# Changing an antibody against a DUF7793 protein

The surface this antibody covers on its target, a DUF7793 domain-containing protein from Sorangium cellulosum, is mostly helical, with a stretch of strand and neighboring loops. Nothing here is measured in a laboratory: structures and outcomes alike are computed predictions.

Target sequence: MENSTAVTFSSGRVWLDDANGIVRVEFAPGTHQTLDVAREVIAGINSVIGGLRRPVLVDLTHVKVIERDARSFYGSPEATASWPAVAMLADSPLSTTIANIWLAVFSAIHGKRAKPYKIFSDEAAAVEWLKGFRS

Starting antibody Fv: VH: EVQLLESGGGLVQPGGSLRLSCAASGLTINSPGMTWVRQAPGKGLEWVSGIIGKDDVTYYADSVKGRFTISRDNSKNTLYLQMNSLRAEDTAVYYCAKNEEDSQYFKYWGQGTLVTVSS VL: DIQMTQSPSSLSASVGDRVTITCRSSQGINKYLAWYQQKPEKAPQSLIYAASTLQSGVPSRFSGSGSGTDFTLTISNLQPEDFATYYCQQYLQNPITFGGGTKVEIK

Folding the sequences together gives this model.
Amino acid sequence: MENSTAVTFSSGRVWLDDANGIVRVEFAPGTHQTLDVAREVIAGINSVIGGLRRPVLVDLTHVKVIERDARSFYGSPEATASWPAVAMLADSPLSTTIANIWLAVFSAIHGKRAKPYKIFSDEAAAVEWLKGFRS
Amino acid sequence: EVQLLESGGGLVQPGGSLRLSCAASGLTINSPGMTWVRQAPGKGLEWVSGIIGKDDVTYYADSVKGRFTISRDNSKNTLYLQMNSLRAEDTAVYYCAKNEEDSQYFKYWGQGTLVTVSS
Amino acid sequence: DIQMTQSPSSLSASVGDRVTITCRSSQGINKYLAWYQQKPEKAPQSLIYAASTLQSGVPSRFSGSGSGTDFTLTISNLQPEDFATYYCQQYLQNPITFGGGTKVEIK
Repeated sequence: MENSTAVTFSSGRVWLDDANGIVRVEFAPGTHQTLDVAREVIAGINSVIGGLRRPVLVDLTHVKVIERDARSFYGSPEATASWPAVAMLADSPLSTTIANIWLAVFSAIHGKRAKPYKIFSDEAAAVEWLKGFRS
Repeated sequence: EVQLLESGGGLVQPGGSLRLSCAASGLTINSPGMTWVRQAPGKGLEWVSGIIGKDDVTYYADSVKGRFTISRDNSKNTLYLQMNSLRAEDTAVYYCAKNEEDSQYFKYWGQGTLVTVSS
Repeated sequence: DIQMTQSPSSLSASVGDRVTITCRSSQGINKYLAWYQQKPEKAPQSLIYAASTLQSGVPSRFSGSGSGTDFTLTISNLQPEDFATYYCQQYLQNPITFGGGTKVEIK
């Protein structure tokens, strides 16, 4: 049965975690982050937040590759407008490398002082950090 | 046997430029990524710059952003660090370092090349 | 940035001693922590990665433990070649950061 608060697409899903007041993003195993995938992710986030800004938890543990176009799109004003902070989950050398690539993109575009982006290997710690950004 | 050999260090005046090289043997440098770490005389280790990932994503310490550029030439199996607008605080031994995997701890280190920035 | 704090900054010990060096991170880094040994005028050498995994060729008298924010390097039965400076390093999140170092000196 489809969850009315979740958006599912071929490469993953996005949903509102009401209990914690955050948006969650997960990917199908082995996902290549193309521009099309990135657009689906942002559309999904915008659909579940209902015009509000909400912190986002992104699970990168299943992502294998992030393409240059996708990296640029995630750093764009269009993509970043809807959240005050992002936590990235990484649990392996590969997913840690992917997470640091995203961090480099965000840091280059948004500057160090707006450090609303962090990498976590512990989901509970990520959720607690994100709760500080709820409005 | 993996060996990393730095070169290009020397004495330079403030505002000057140097290009460091790190020649690798026993493996290719195009994957996994490579890093420059420096150590000022009598001080600890400081990460300077690195390349990771398939698309050569570059990182820089805040202290060198805009002045240093990391690059590599796969045909020569060599990593470079172009250092511009050098300052006295850039004086250090510069090491190149590498792992066999994508992890950013460093199994292999070169012997270092000394950069001295002084009037 | 993730700050790494080592203690002590220096210690004196005798051959045969057990020494303990601690490293604390400013945020949780799971087990993404490495230890290095550096002798005067030499390059650092990798000792431990993933908090507790010995690098190949490293004697078993070296051990690492910890996860999260608190980490320990232990040298049992200290040998003359172990008098050096030791550094911890986190590799969860860029920028890569090192501890300030712990110099182990002969008593």

H: and L: mark the antibody's heavy and light chains, each numbered sequentially; residues without a prefix belong to the target. Each design is built from and compared with the baseline, the best design so far.

## H:D55->Q and L:N30->Y

What happens with H:D55->Q in CDR-H2 and L:N30->Y in CDR-L1? Predicted affinity falls, and the starting antibody remains the baseline. Originally, H:D55 forms a salt bridge with R71 and L:N30 rests against S121. The new design cannot be placed reliably on the target. Neutral glutamine cannot keep that salt bridge, though the bulky tyrosine may share the blame.

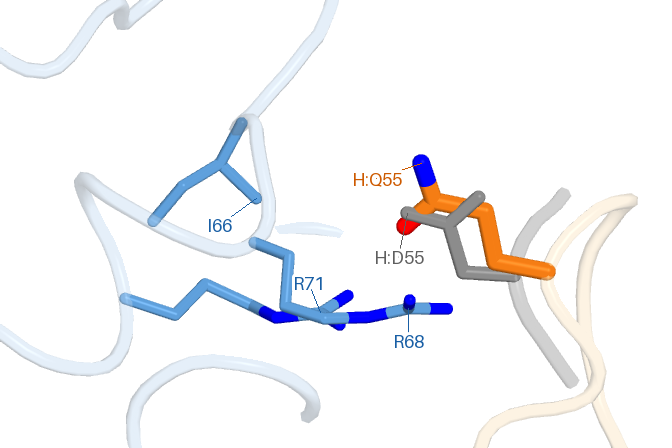
H:D55->Q overlaid on the baseline pose near I66, R68 and R71, with the old side chain gray, the new one orange and target residues blue. These views use one predicted model apiece and draw its polar contacts as dashes; the discussion ignores those that don't recur across predictions.

## H:D55->H

How does H:D55->H fare alone? It ranks worse and is dropped. No dependable pose emerges, but histidine, usually neutral, cannot replace aspartate's charge pairing with R71. This isolated change suggests that the helical arginine favors an acidic partner.

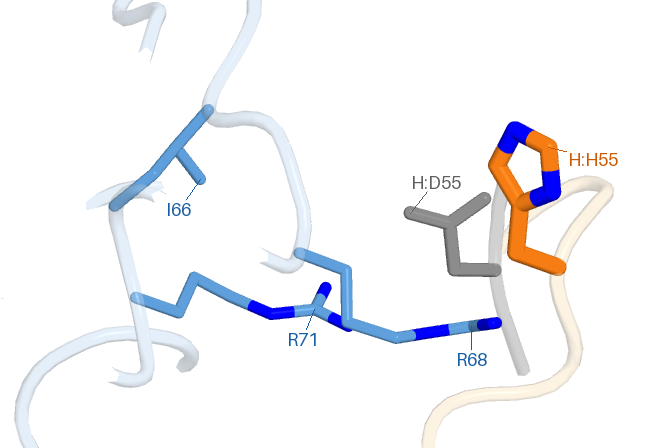
H:D55->H overlaid on the baseline pose, beside I66, R68 and R71.

## L:N30->L, L:Q93->I and L:N94->Y

What if L:N30->L joins L:Q93->I and L:N94->Y in CDR-L3? The design ranks worse, so the baseline stands. Besides the L:N30 contact with S121, these changes put at risk L:Q93, which packs against L103 and I119 and hydrogen-bonds to the I119 backbone, and L:N94, which lies against N100. Losing the glutamine amide could matter, but the pose is uncertain and no change is isolated.

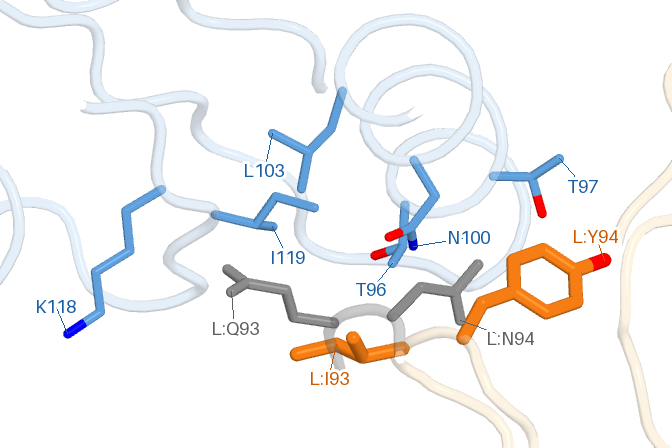
L:Q93->I and L:N94->Y, shown with T96, T97, N100, L103, K118 and I119.

## H:G53->N, L:N30->S and L:N94->L

What comes of combining H:G53->N in CDR-H2 with L:N30->S and L:N94->L? Predicted affinity rises sharply, and all three enter the baseline.

H:N53 packs against the helical I101, which glycine only grazes. L:S30 retreats to a faint contact with S121, while L:L94 keeps asparagine's packing and backbone hydrogen bond to N100. Elsewhere, H:Y59 gains S107 but loses its packing and hydrogen bond with N100, and H:D62 loses its salt bridge to K112. Better coverage of I101 is a plausible benefit, though this design cannot apportion the credit.

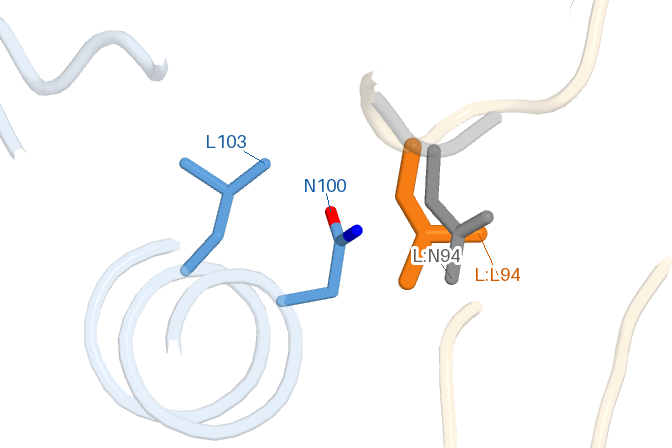
L:N94->L next to N100 and L103.

## L:S30->A, L:Y91->H and L:L92->M

How does the light chain take L:S30->A together with L:Y91->H and L:L92->M in CDR-L3? The design ranks far worse and is discarded. In the baseline, L:S30 and L:Y91 only brush S121 and T96 respectively, whereas L:L92 packs on the strand residue I119 and bonds through its backbone to N100. Flexible methionine might fit less snugly, but without a trustworthy pose the cause stays open.

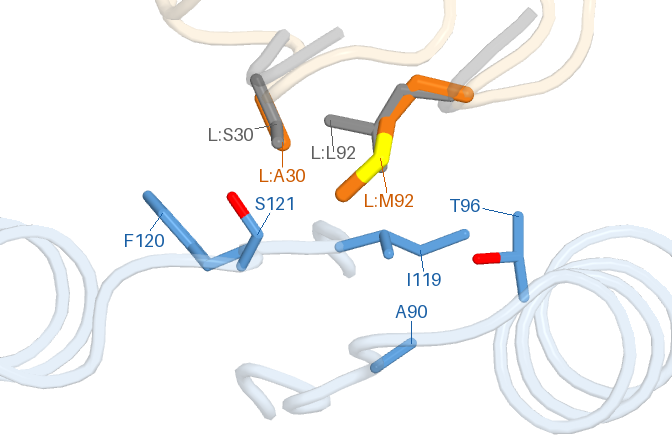
L:L92->M and L:S30->A, with A90, T96, I119, F120 and S121.

## H:N53->G

What does the reversion H:N53->G do? Predicted affinity falls steeply, so asparagine stays. Glycine has no side chain to lay against I101, and the pose becomes uncertain. Lost packing or a floppier loop could be responsible. Either way, position 53 matters in this baseline, although the contributions of L:S30 and L:L94 remain unresolved.

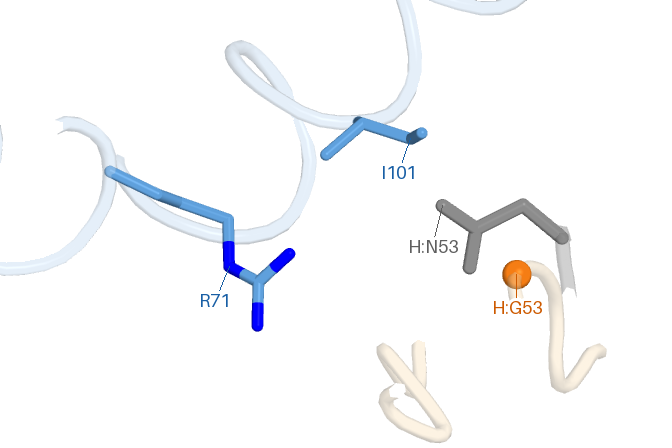
H:N53->G beside R71 and I101.

## H:I52->L, L:L92->R and L:L94->Q

Where do H:I52->L in CDR-H2, L:L92->R and L:L94->Q lead? They rank far worse together, and none is kept. Beforehand, H:I52 skims T97, N100, I101 and A104, while L:L92 packs on I119 and L:L94 on N100. The new contacts cannot be established. Placing charged arginine against hydrophobic I119 is one possible cost among the three changes.

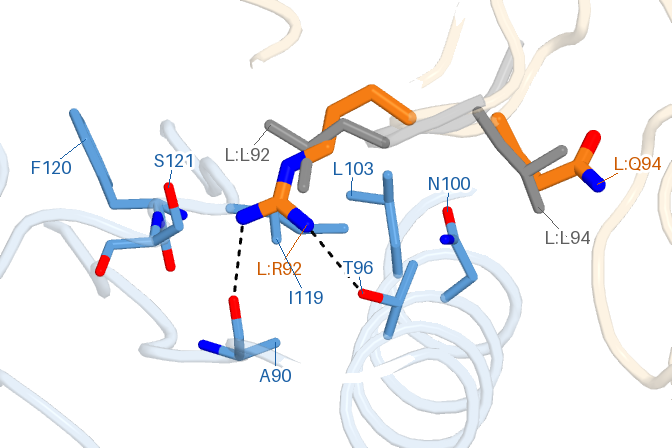
L:L92->R and L:L94->Q amid A90, T96, N100, L103, I119, F120 and S121.

## H:Y59->L

What is the effect of H:Y59->L in CDR-H2? A large fall in predicted affinity leaves the baseline unchanged. Tyrosine spreads across L103, A104 and S107, while leucine retains only A104. This helical face apparently needs the reach of a broad side chain; hydrophobicity alone is not enough.

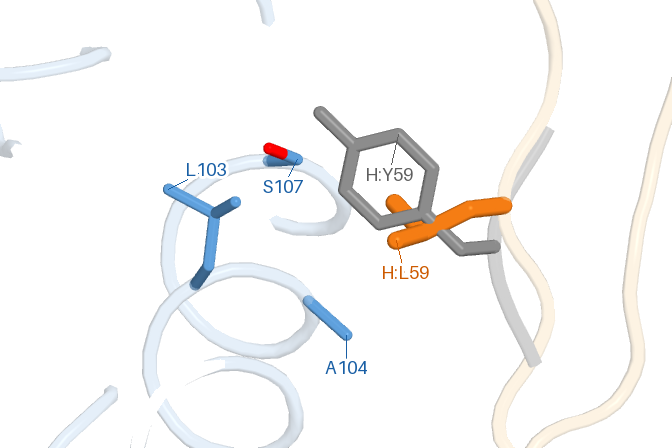
H:Y59->L facing L103, A104 and S107.

## L:L92->F

What is the effect of L:L92->F? The design ranks better and becomes the baseline. Phenylalanine preserves leucine's packing on I119 and backbone hydrogen bond to N100, and extends to F120 and S121. The flat, nonpolar ring probably covers the strand more fully. Elsewhere, L:Y32 gains packing on P93, and H:D102 in CDR-H3 trades its backbone hydrogen bond to T97 for packing.

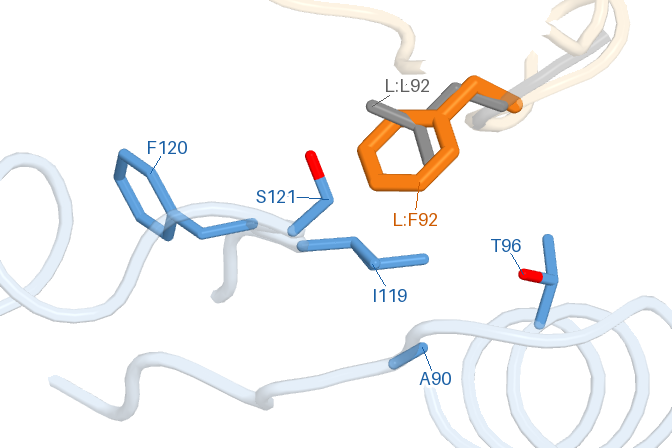
L:L92->F with A90, T96, I119, F120 and S121.

## L:F92->Y and L:L94->V

How do L:F92->Y and L:L94->V perform as a pair? Predicted affinity falls a long way, and both are set aside. Tyrosine adds a hydroxyl to the ring covering I119, F120 and S121, and valine shortens the side chain resting on N100. A poorly accommodated hydroxyl or lost packing could explain the result, but no reliable pose is available to distinguish them.

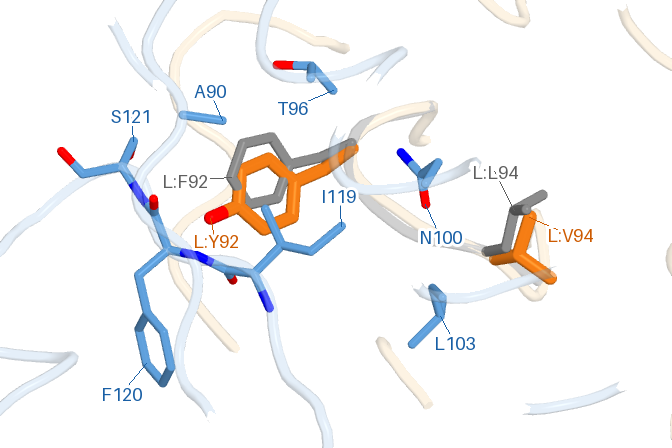
L:F92->Y and L:L94->V overlaid on the baseline pose, near A90, T96, N100, L103, I119, F120 and S121.

## H:N53->I and L:L94->W

What follows from H:N53->I with L:L94->W? This design ranks worse and is not carried forward. L:W94 keeps leucine's contacts with N100 and adds A104, but H:I53 makes no consistent target contact, giving up I101. H:D55 picks up packing on I101 and a backbone hydrogen bond to R71, while H:D102 loses its packing on T97. Branched isoleucine may suit the loop poorly, or tryptophan may shift the fit; added contacts do not guarantee a gain.

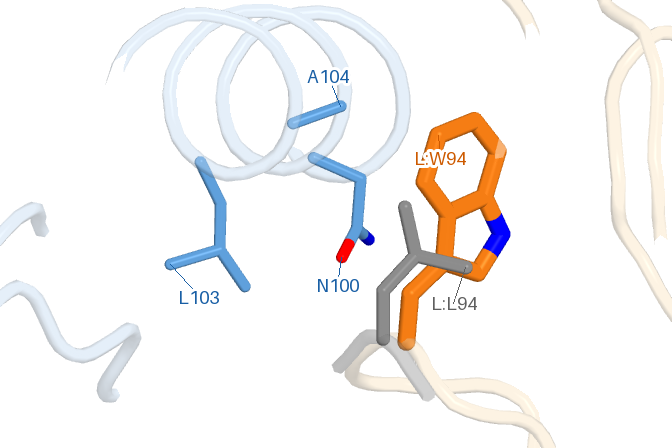
L:L94->W beside N100, L103 and A104.

## H:D55->T, H:V57->I and L:F92->Y

Suppose H:D55->T and H:V57->I in CDR-H2 accompany L:F92->Y: what then? The combination ranks far worse, and the baseline holds. H:D55 now packs against and forms salt bridges with R68 and R71, H:V57 lightly touches R71, I101 and A104, and L:F92 covers the strand. With the new pose unresolved, lost charge is a reasonable suspect. Tyrosine 92 again appears in a losing design, but again in company.

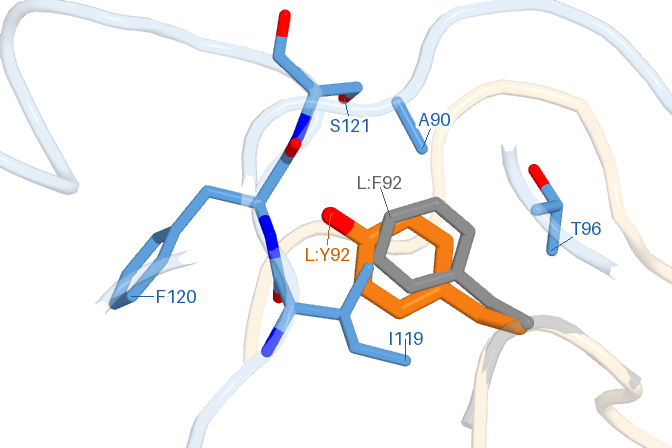
L:F92->Y overlaid on the baseline pose, with A90, T96, I119, F120 and S121.

## H:D55->V, L:Y32->F and L:Q93->L

What results from H:D55->V, L:Y32->F in CDR-L1 and L:Q93->L? Predicted affinity falls heavily, so all are rejected. In the baseline, H:D55 pairs with the arginines, L:Y32 packs on S92 and P93 and hydrogen-bonds to the S92 backbone, and L:Q93 packs on I119 and bonds to its backbone. Each change removes a polar group that probably helps position the antibody, though the model gives no firm pose to confirm this.

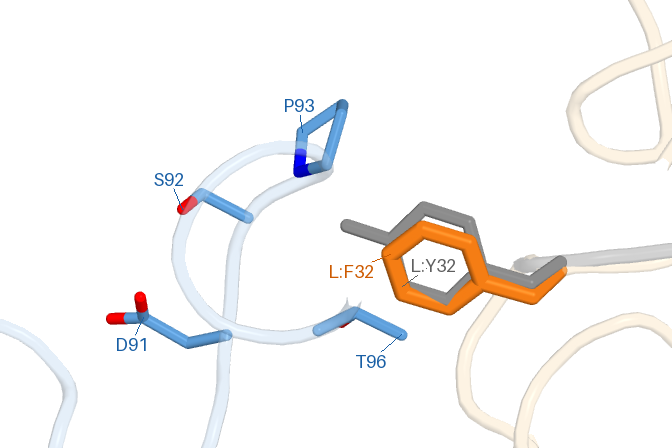
L:Y32->F overlaid on the baseline pose, near D91, S92, P93 and T96.

## H:N53->S and L:Q27->E

What about H:N53->S with L:Q27->E in CDR-L1? The pair ranks better, and both join the baseline. Serine packs on I101 as asparagine does, while glutamate turns glutamine's hydrogen bond with the strand residue K118 into a salt bridge. Charge pairing is an appealing explanation, but neither change is tested alone.

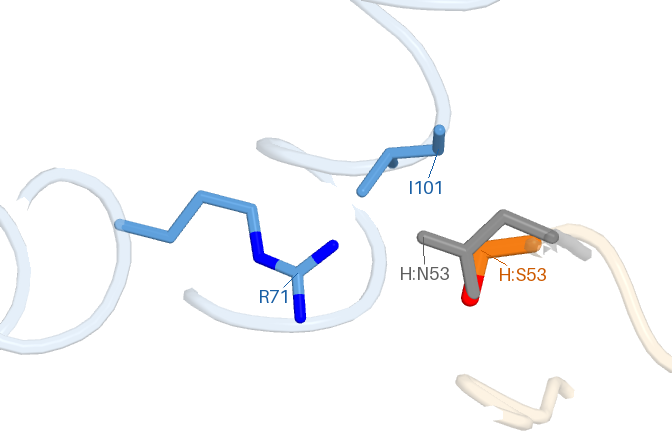
H:N53->S beside R71 and I101.

## The resulting antibody

The best design overall carries H:G53->S, L:Q27->E, L:N30->S, L:L92->F and L:N94->L. It ranks far better than the start, and its interface is predicted with confidence.

Final sequence: VH: EVQLLESGGGLVQPGGSLRLSCAASGLTINSPGMTWVRQAPGKGLEWVSGIISKDDVTYYADSVKGRFTISRDNSKNTLYLQMNSLRAEDTAVYYCAKNEEDSQYFKYWGQGTLVTVSS VL: DIQMTQSPSSLSASVGDRVTITCRSSEGISKYLAWYQQKPEKAPQSLIYAASTLQSGVPSRFSGSGSGTDFTLTISNLQPEDFATYYCQQYFQLPITFGGGTKVEIK

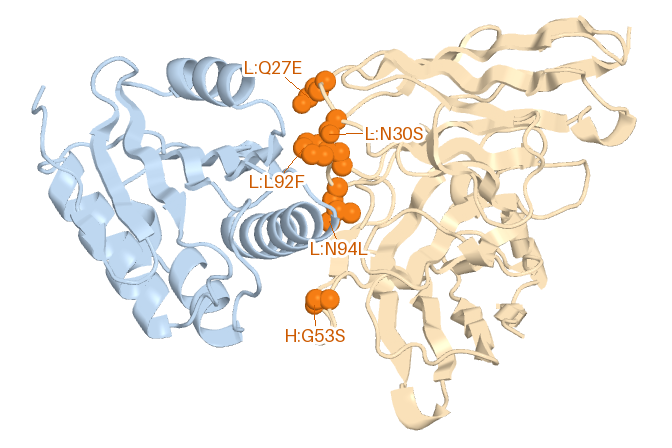
The whole final complex, with the target pale blue, the antibody pale orange and side chains that differ from the start as orange spheres.

## What this target wants

The predictions favor broad aromatic side chains at H:Y59, across L103 and A104, and at L:F92, along I119 to S121. Leucine does less well at both. Against I101, they favor a small polar residue at heavy position 53, serine or asparagine, over glycine.

Acidic residues meet the target's basic ones: H:D55 pairs with R68 and R71, L:E27 with K118, and the framework residues H:D62 and L:D1 with K112. Of these, only H:D55 is tested in isolation, and every design replacing it ranks worse.

Evidence from combined changes more tentatively favors keeping L:Y32 and L:Q93 for their hydrogen bonds to the target's backbone, and L:L94 against N100. The predictions argue for avoiding loss of the H:D55 charge or the H:Y59 ring and, less certainly, isoleucine at heavy position 53 and tyrosine or arginine at light position 92.